User: What is the starting design, and how does it sit on its target?

Target, a Vibrio 2-oxo-4-hydroxy-4-carboxy-5-ureidoimidazoline decarboxylase: MTHFSSCTPSSMSLNEFVDQFGEVYEHSPWIAKSSYQQGLSEKDDDIEFLHQRMAQVLIQADRNKQLGVICAHPDLAGRAAIEKQLSHSSHKEQAGAGLSQCTLEEFKLFTELNDRYKSRFNFPFIMAVRGANKAQIIDGFKTRIDNEPEFEFALALEEVNKIALFRLRDM

Starting nanobody: EVQLVESGGGLVQPGGSLRLSCAASGGDPDSNLWGWFRQAPGKEREFVAAIDERYNYIAYADSVKGRFTISADNSKNTAYLQMNSLKPEDTAVYYCAKPQEFGRIDWGQGTLVTVSS

A model of the two together, with the target as the first chain:
Amino acid sequence: MTHFSSCTPSSMSLNEFVDQFGEVYEHSPWIAKSSYQQGLSEKDDDIEFLHQRMAQVLIQADRNKQLGVICAHPDLAGRAAIEKQLSHSSHKEQAGAGLSQCTLEEFKLFTELNDRYKSRFNFPFIMAVRGANKAQIIDGFKTRIDNEPEFEFALALEEVNKIALFRLRDM
Amino acid sequence: EVQLVESGGGLVQPGGSLRLSCAASGGDPDSNLWGWFRQAPGKEREFVAAIDERYNYIAYADSVKGRFTISADNSKNTAYLQMNSLKPEDTAVYYCAKPQEFGRIDWGQGTLVTVSS
Repeated sequence: MTHFSSCTPSSMSLNEFVDQFGEVYEHSPWIAKSSYQQGLSEKDDDIEFLHQRMAQVLIQADRNKQLGVICAHPDLAGRAAIEKQLSHSSHKEQAGAGLSQCTLEEFKLFTELNDRYKSRFNFPFIMAVRGANKAQIIDGFKTRIDNEPEFEFALALEEVNKIALFRLRDM
Repeated sequence: EVQLVESGGGLVQPGGSLRLSCAASGGDPDSNLWGWFRQAPGKEREFVAAIDERYNYIAYADSVKGRFTISADNSKNTAYLQMNSLKPEDTAVYYCAKPQEFGRIDWGQGTLVTVSS
């Protein structure tokens, strides 16, 4: 059981909660809003419990809303650009991620892989990459591009929820 | 080192039922997704069902909807496939699959289901 270090969700107003948690899912503050509207309790001051509530909002939503959340997340090329920007603007905080130091050839590869994946599945390739290196990310792509579409959609949702969990654990 | 062990396969007459189990040892604690797949002789492996019991997500292939039921017990690290109204075309080796970190997927060794009169 792990509580948030600087806030108590159960004592927040709706506006405070959405301001703090609205971007846990990329550009999808409706998840935080819906979670709050279910009625928060002191159980939601636990990171894992609040994550479970937010993840359930996504999973119980209709497919169009689920797809919208997946599509709002940056693809591999976008992730590489974001990681590189973070590496340049501050101390290197995530040296093991591997995307912050992409060569031009590697950036082109990620772009090509994203295009192939999107062509097959009609949504971006999403992977929680904390602790991964570039080889592991490429191997994950090679495995997942051959998945059956229904299974891959389920996996994309799980990866989105895993990213959200990691973000919550950082708070 | 994650190991997946399927069980419950066998020979059954058309219209019969079987319940498959898949027990896992270890795995990614942040993943609750399970998949069942099958491979008939000379065919490609095909999707049967998926469940994420933590989030109450369930999906089925059209060919098994209404006849098969997937479930999971995460406290026992086990997934199940209840197969009812079995047909000869359901004859296959059934595999469970569990995603791991960074896109890896662990597969069981398979359990044979034969539907024959």

Advisor: All structures and binding changes here are computed, not measured. Numbering runs sequentially along each chain, without an antibody scheme. The binder's CDR1 and CDR2 lie along the target helix carrying Phe151, Leu155, Glu158 and Lys162. Its framework residues Phe37 and Phe47 also cover Phe151, while CDR3 reaches the loop around target Gly131. Each step mutates the parent, meaning the best binder so far.

User: In CDR2, Tyr55 packs against target Ala55, Ile59 and Asn161. What happens to binding with Tyr55Asp?

Advisor: Predicted binding falls sharply, and no reliable pose emerges. A short, charged side chain probably suits this partly nonpolar surface poorly.

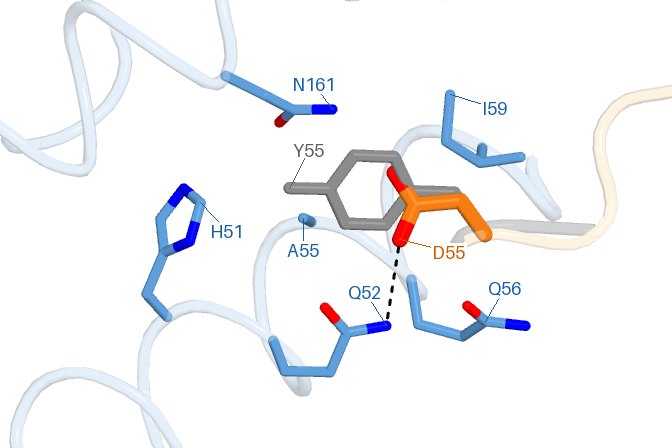
Tyr55Asp near target Ala55, Ile59 and Asn161, with the old side chain gray, the new one orange and target residues blue. The close-ups each come from a single predicted structure, whose polar contacts are dashed; a bond that most other predictions lack is treated as absent in the text.

User: Does Tyr55Asn, replacing that same ring, make the binder stickier?

Advisor: No, it is predicted to be less sticky. Asn55 keeps only the contact with target Ile59, suggesting that an uncharged amide cannot replace the ring's broad surface.

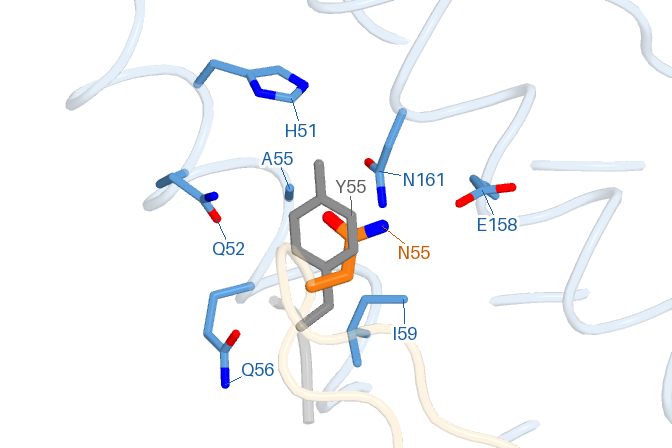
Tyr55Asn near target Ala55, Ile59 and Asn161.

User: CDR1's Ser31 hydrogen-bonds to target Glu158, and CDR3's Pro99 rests on target Phe151 and Leu155. Should Ser31Val with Pro99Asp be avoided?

Advisor: Yes, predicted binding drops. Val31 touches Glu158 without the hydrogen bond, while Asp99 loses Phe151 and sits near target Glu158 and Glu159. Repulsion is plausible, but either mutation could be responsible.

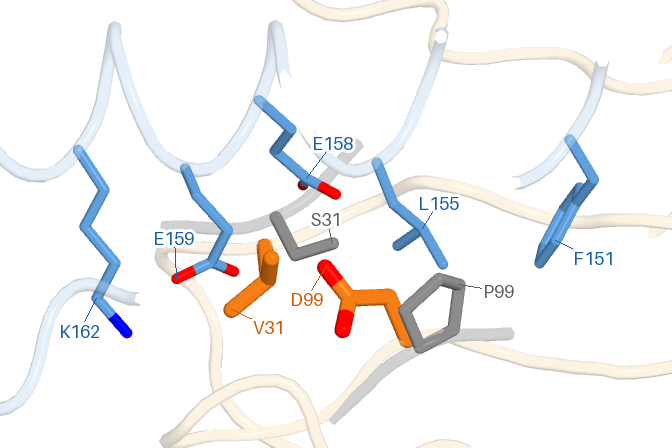
Pro99Asp and Ser31Val near target Phe151, Leu155, Glu158 and Glu159.

User: Back at the tyrosine contacting target Ala55, Ile59 and Asn161, is Tyr55Ser favourable?

Advisor: No, it is modelled as unfavourable. Ser55 reaches only Ile59. All three smaller, polar replacements fare worse, so the ring's packing probably matters.

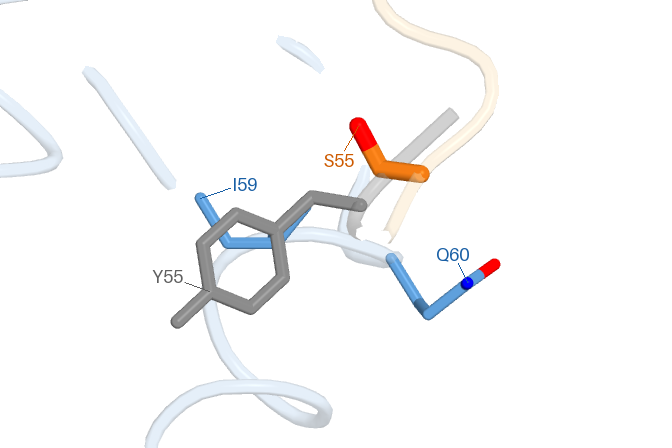
Tyr55Ser near target Ile59 and Gln60, with the old binder laid onto the new pose.

User: Ser31 bonds to target Glu158, and CDR3's Phe102 lies against target Gly131, Ala132 and Gln136. Would Ser31Lys with Phe102Gln loosen the grip?

Advisor: Yes, the predicted grip loosens greatly. Lys31 forms a salt bridge with Glu158 but approaches the positive target Lys162. Gln102 only grazes the target, and binder Asn32 loses its backbone bond to Glu158. Repulsion and lost packing may both contribute.

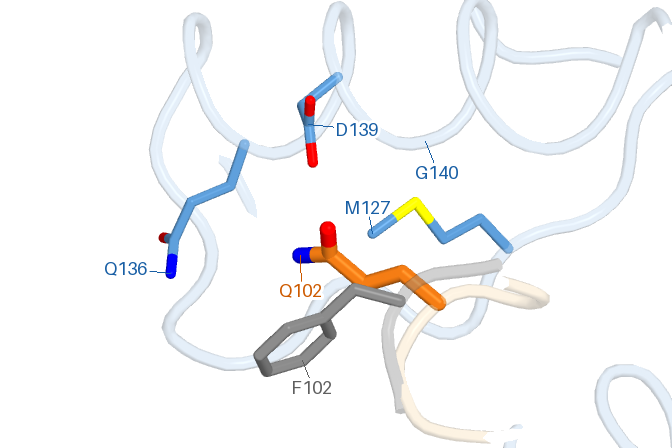
Phe102Gln near target Met127, Gln136, Asp139 and Gly140, with the old binder laid onto the new pose.

User: CDR1's Asn32 makes a backbone hydrogen bond with target Glu158. Is Asn32Leu expected to enhance or reduce affinity?

Advisor: It is expected to do neither, so the parent stays. Leu32 hardly reaches Glu158, suggesting that this bond is dispensable on its own.

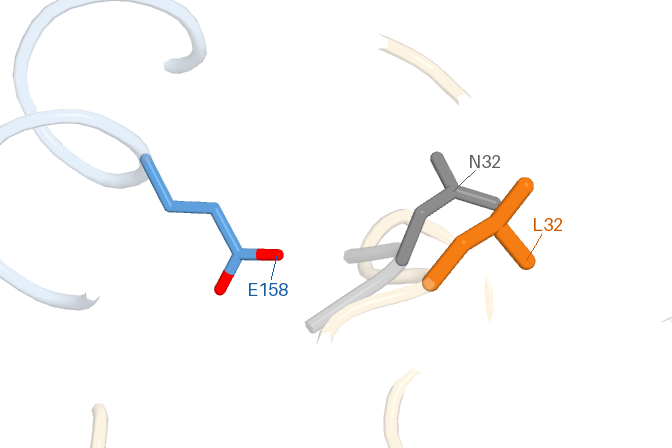
Asn32Leu beside target Glu158.

User: Pro99 sits on target Phe151 and Leu155. What happens with Pro99Val?

Advisor: Predicted binding increases, and this becomes the parent. Val99 keeps both contacts. Binder Ser31 now bonds to target Lys162, binder Tyr55 bonds to target His51, and binder Leu33 gains packing against Glu158. Valine may preserve the nonpolar fit while letting the loops settle differently.

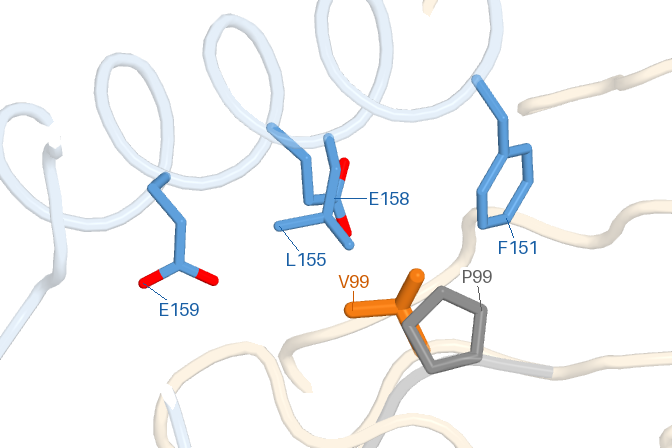
Pro99Val near target Phe151 and Leu155.

User: In this parent, CDR1's Asp30 touches target Leu165 and pairs with target Arg169, while Phe102 also reaches target Met127. Do Asp30Gln and Phe102Tyr together make it stickier?

Advisor: No, less sticky in the prediction. Tyr102 keeps most of the packing and bonds to the backbone of target Gly131, but Gln30 has no lasting contact. Binder Asp28 and Ser31 also release Lys162. Weaker CDR1 anchoring is a possible cause, though neither mutation is tested alone.

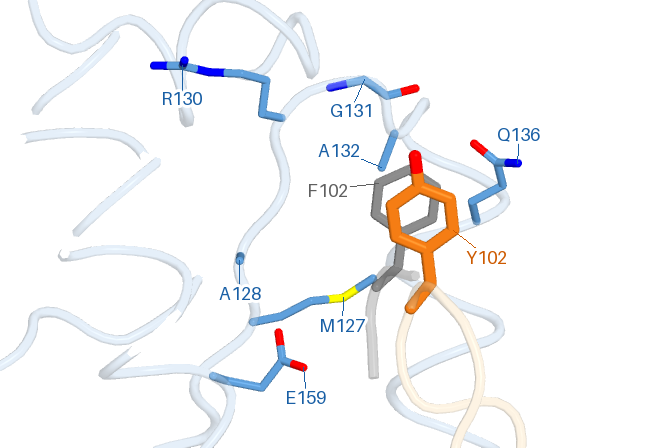
Phe102Tyr near target Met127, Gly131, Ala132 and Gln136.

User: Phe102 covers target Met127, Gly131, Ala132 and Gln136. Should Phe102His be avoided?

Advisor: Not necessarily; it is predicted to be neutral, and is not kept. His102 retains the first three contacts and bonds to the backbone of target Ala128, perhaps offsetting the loss of Gln136.

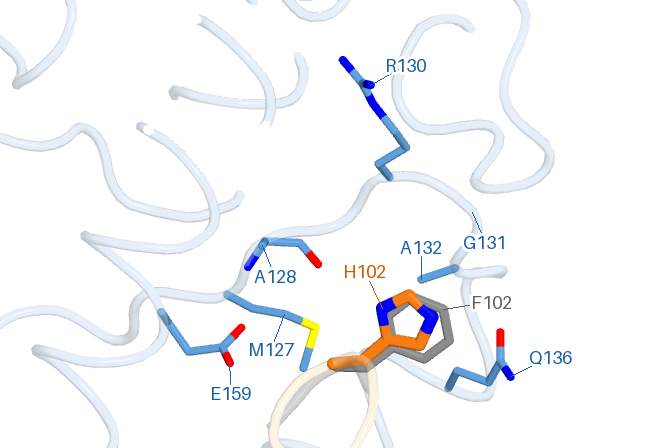
Phe102His near target Met127, Ala128, Gly131 and Ala132.

User: With Ser31 bonded to target Lys162, is Ser31Tyr favourable?

Advisor: It is modelled as neither favourable nor harmful, so serine stays. Tyr31 lies against target Glu158 and Lys162, and binder Asp30 gains a salt bridge to Lys162. These may compensate for the missing hydrogen bond.

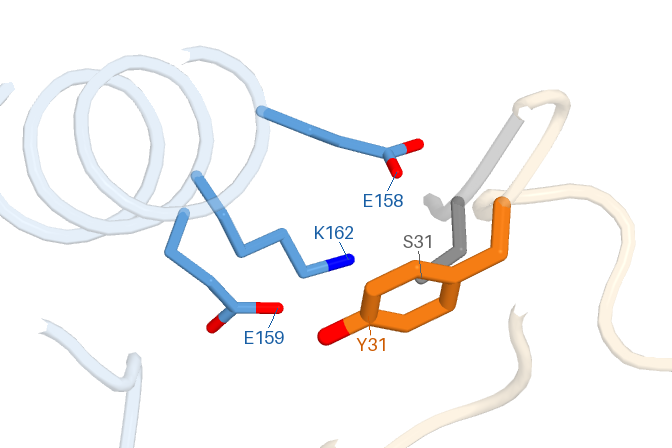
Ser31Tyr near target Glu158 and Lys162.

User: Besides Ser31's bond to Lys162, CDR1's Gly35 just brushes target Phe151. Would Ser31Ala with Gly35Leu lose grip?

Advisor: Yes, the computed grip is far weaker, with no dependable pose. Leucine might crowd Phe151 or disturb the nanobody's fold, but its effect cannot be separated from alanine's.

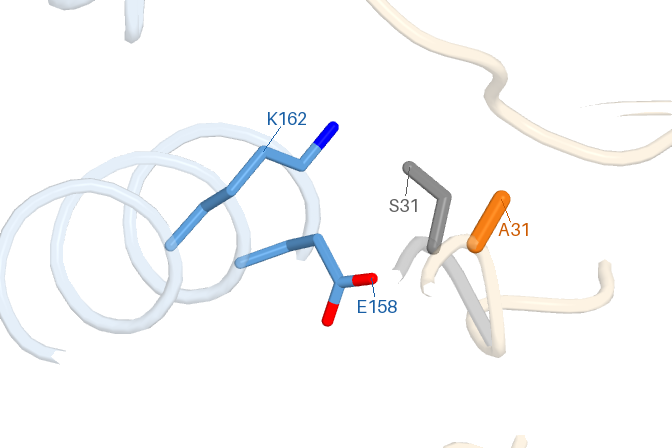
Ser31Ala near target Glu158 and Lys162, with the variant laid onto the parent's pose.

User: CDR2's Asp52 sits close to target Glu158, another negative charge. Is Asp52Ser expected to enhance or reduce affinity?

Advisor: It is expected to enhance it, and is carried forward. Ser52 hydrogen-bonds to Glu158, while binder Tyr55 and Tyr57 gain packing against Glu158 and target Leu157, respectively. Exchanging repulsion for a hydrogen bond probably lets CDR2 fit more closely.

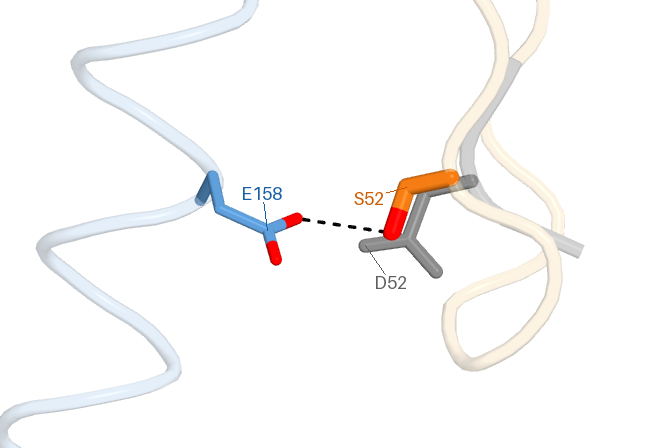
Asp52Ser beside target Glu158.

User: CDR3's Ile105 now only skims target Asn147 and Phe151. What does Ile105Val do?

Advisor: Predicted binding stays put, as does the parent. Val105 packs against Phe151, but this contact apparently adds little.

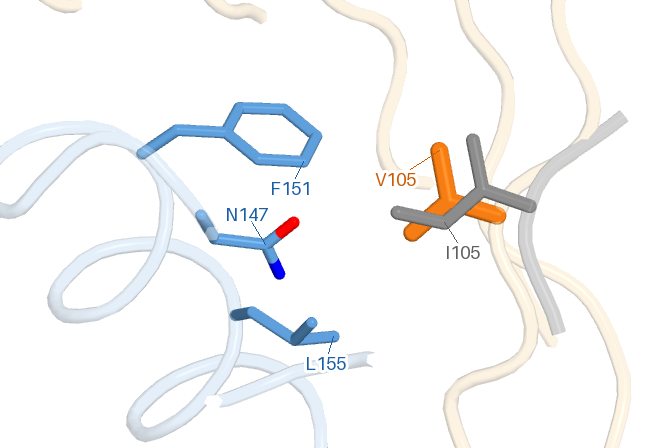
Ile105Val near target Asn147, Phe151 and Leu155.

User: CDR1's Leu33 nestles among target Phe151, Ala154, Leu155 and Glu158. Does Leu33Asn make the binder stickier?

Advisor: No, it is predicted to be much less sticky. Asn33 touches only Glu158, and binder Ser31, Asn32 and Arg54 lose hydrogen bonds to the target. Leucine probably provides a hydrophobic anchor that positions its neighbours.

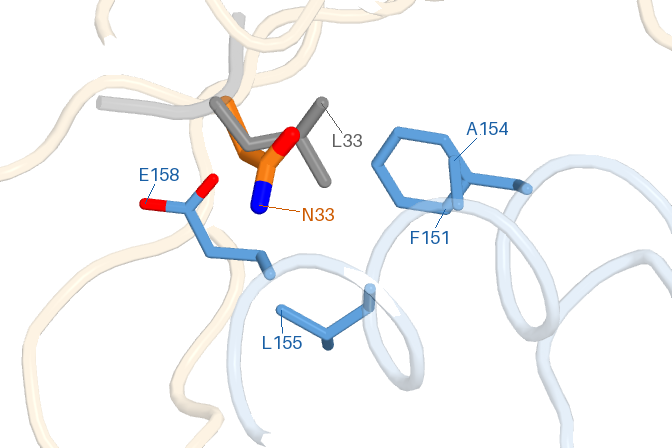
Leu33Asn near target Phe151, Ala154, Leu155 and Glu158.

User: CDR2's Asn56 lightly touches target Gln52, Gln56 and Ile59, and CDR3's Gly103 grazes target Met127, Thr143 and Arg144. Should Asn56Gly with Gly103Ser be avoided?

Advisor: No, the pair boosts predicted binding and becomes the parent. Ser103 packs against Arg144 and hydrogen-bonds to it, while Gly56 just brushes Ile59. The new bond may help, as may glycine's backbone freedom, so neither gets sole credit.

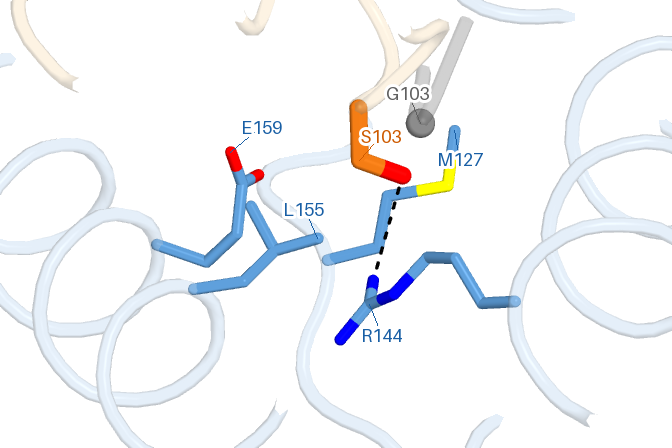
Gly103Ser near target Met127 and Arg144.

User: Ile105 makes only glancing contact with target Asn147, Phe151 and Leu155. Is Ile105Leu favourable?

Advisor: It is neutral in the prediction, and is not kept. Leu105 packs against Phe151, and binder Ser103 gains contact with Leu155. As with valine, the position seems to tolerate similar nonpolar side chains without rewarding them.

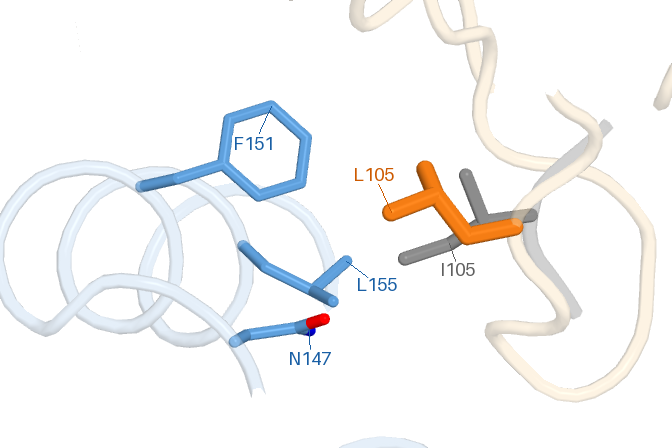
Ile105Leu near target Asn147, Phe151 and Leu155.

User: Which design comes out best?

Advisor: The one carrying Pro99Val, Asp52Ser, Asn56Gly and Gly103Ser. It is predicted to bind far better than the start, with a confidently modelled interface.

Its sequence: EVQLVESGGGLVQPGGSLRLSCAASGGDPDSNLWGWFRQAPGKEREFVAAISERYGYIAYADSVKGRFTISADNSKNTAYLQMNSLKPEDTAVYYCAKVQEFSRIDWGQGTLVTVSS

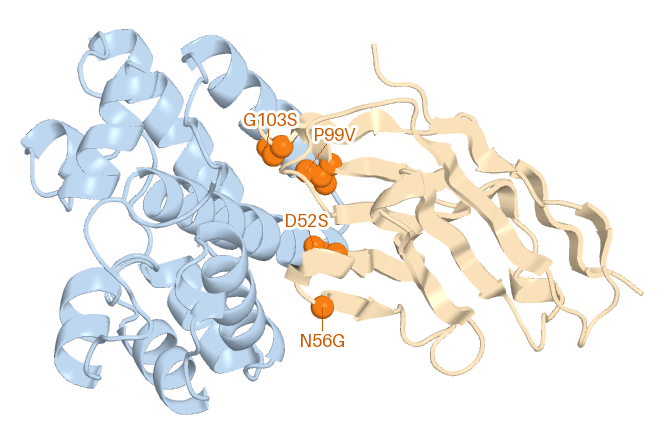
The whole final complex, with the target pale blue, the binder pale orange and side chains that differ from the start as orange spheres.

User: So what does this target want from a binder?

Advisor: The predictions favour nonpolar cover over target Phe151, Ala154 and Leu155, supplied by binder Leu33 and Val99 with framework Phe37 and Phe47. They favour tyrosine at binder position 55 and a small, uncharged hydrogen-bond donor at 52, facing target Glu158.

Around this core, the best design pairs its Asp28 and Asp30 with target Lys162 and Arg169, and its Arg54 with target Glu48. Its Ser103, favoured together with Gly56, bonds to target Arg144. Phenylalanine or histidine suits binder position 102, and positions 31, 32 and 105 accept some substitutions.

The predictions argue against smaller, polar residues at binder positions 33 and 55, and against negative charge beside target Glu158. Bulk at binder position 35 and losing Asp30's charge or the ring at 102 are also suspect, though only on evidence from paired mutations.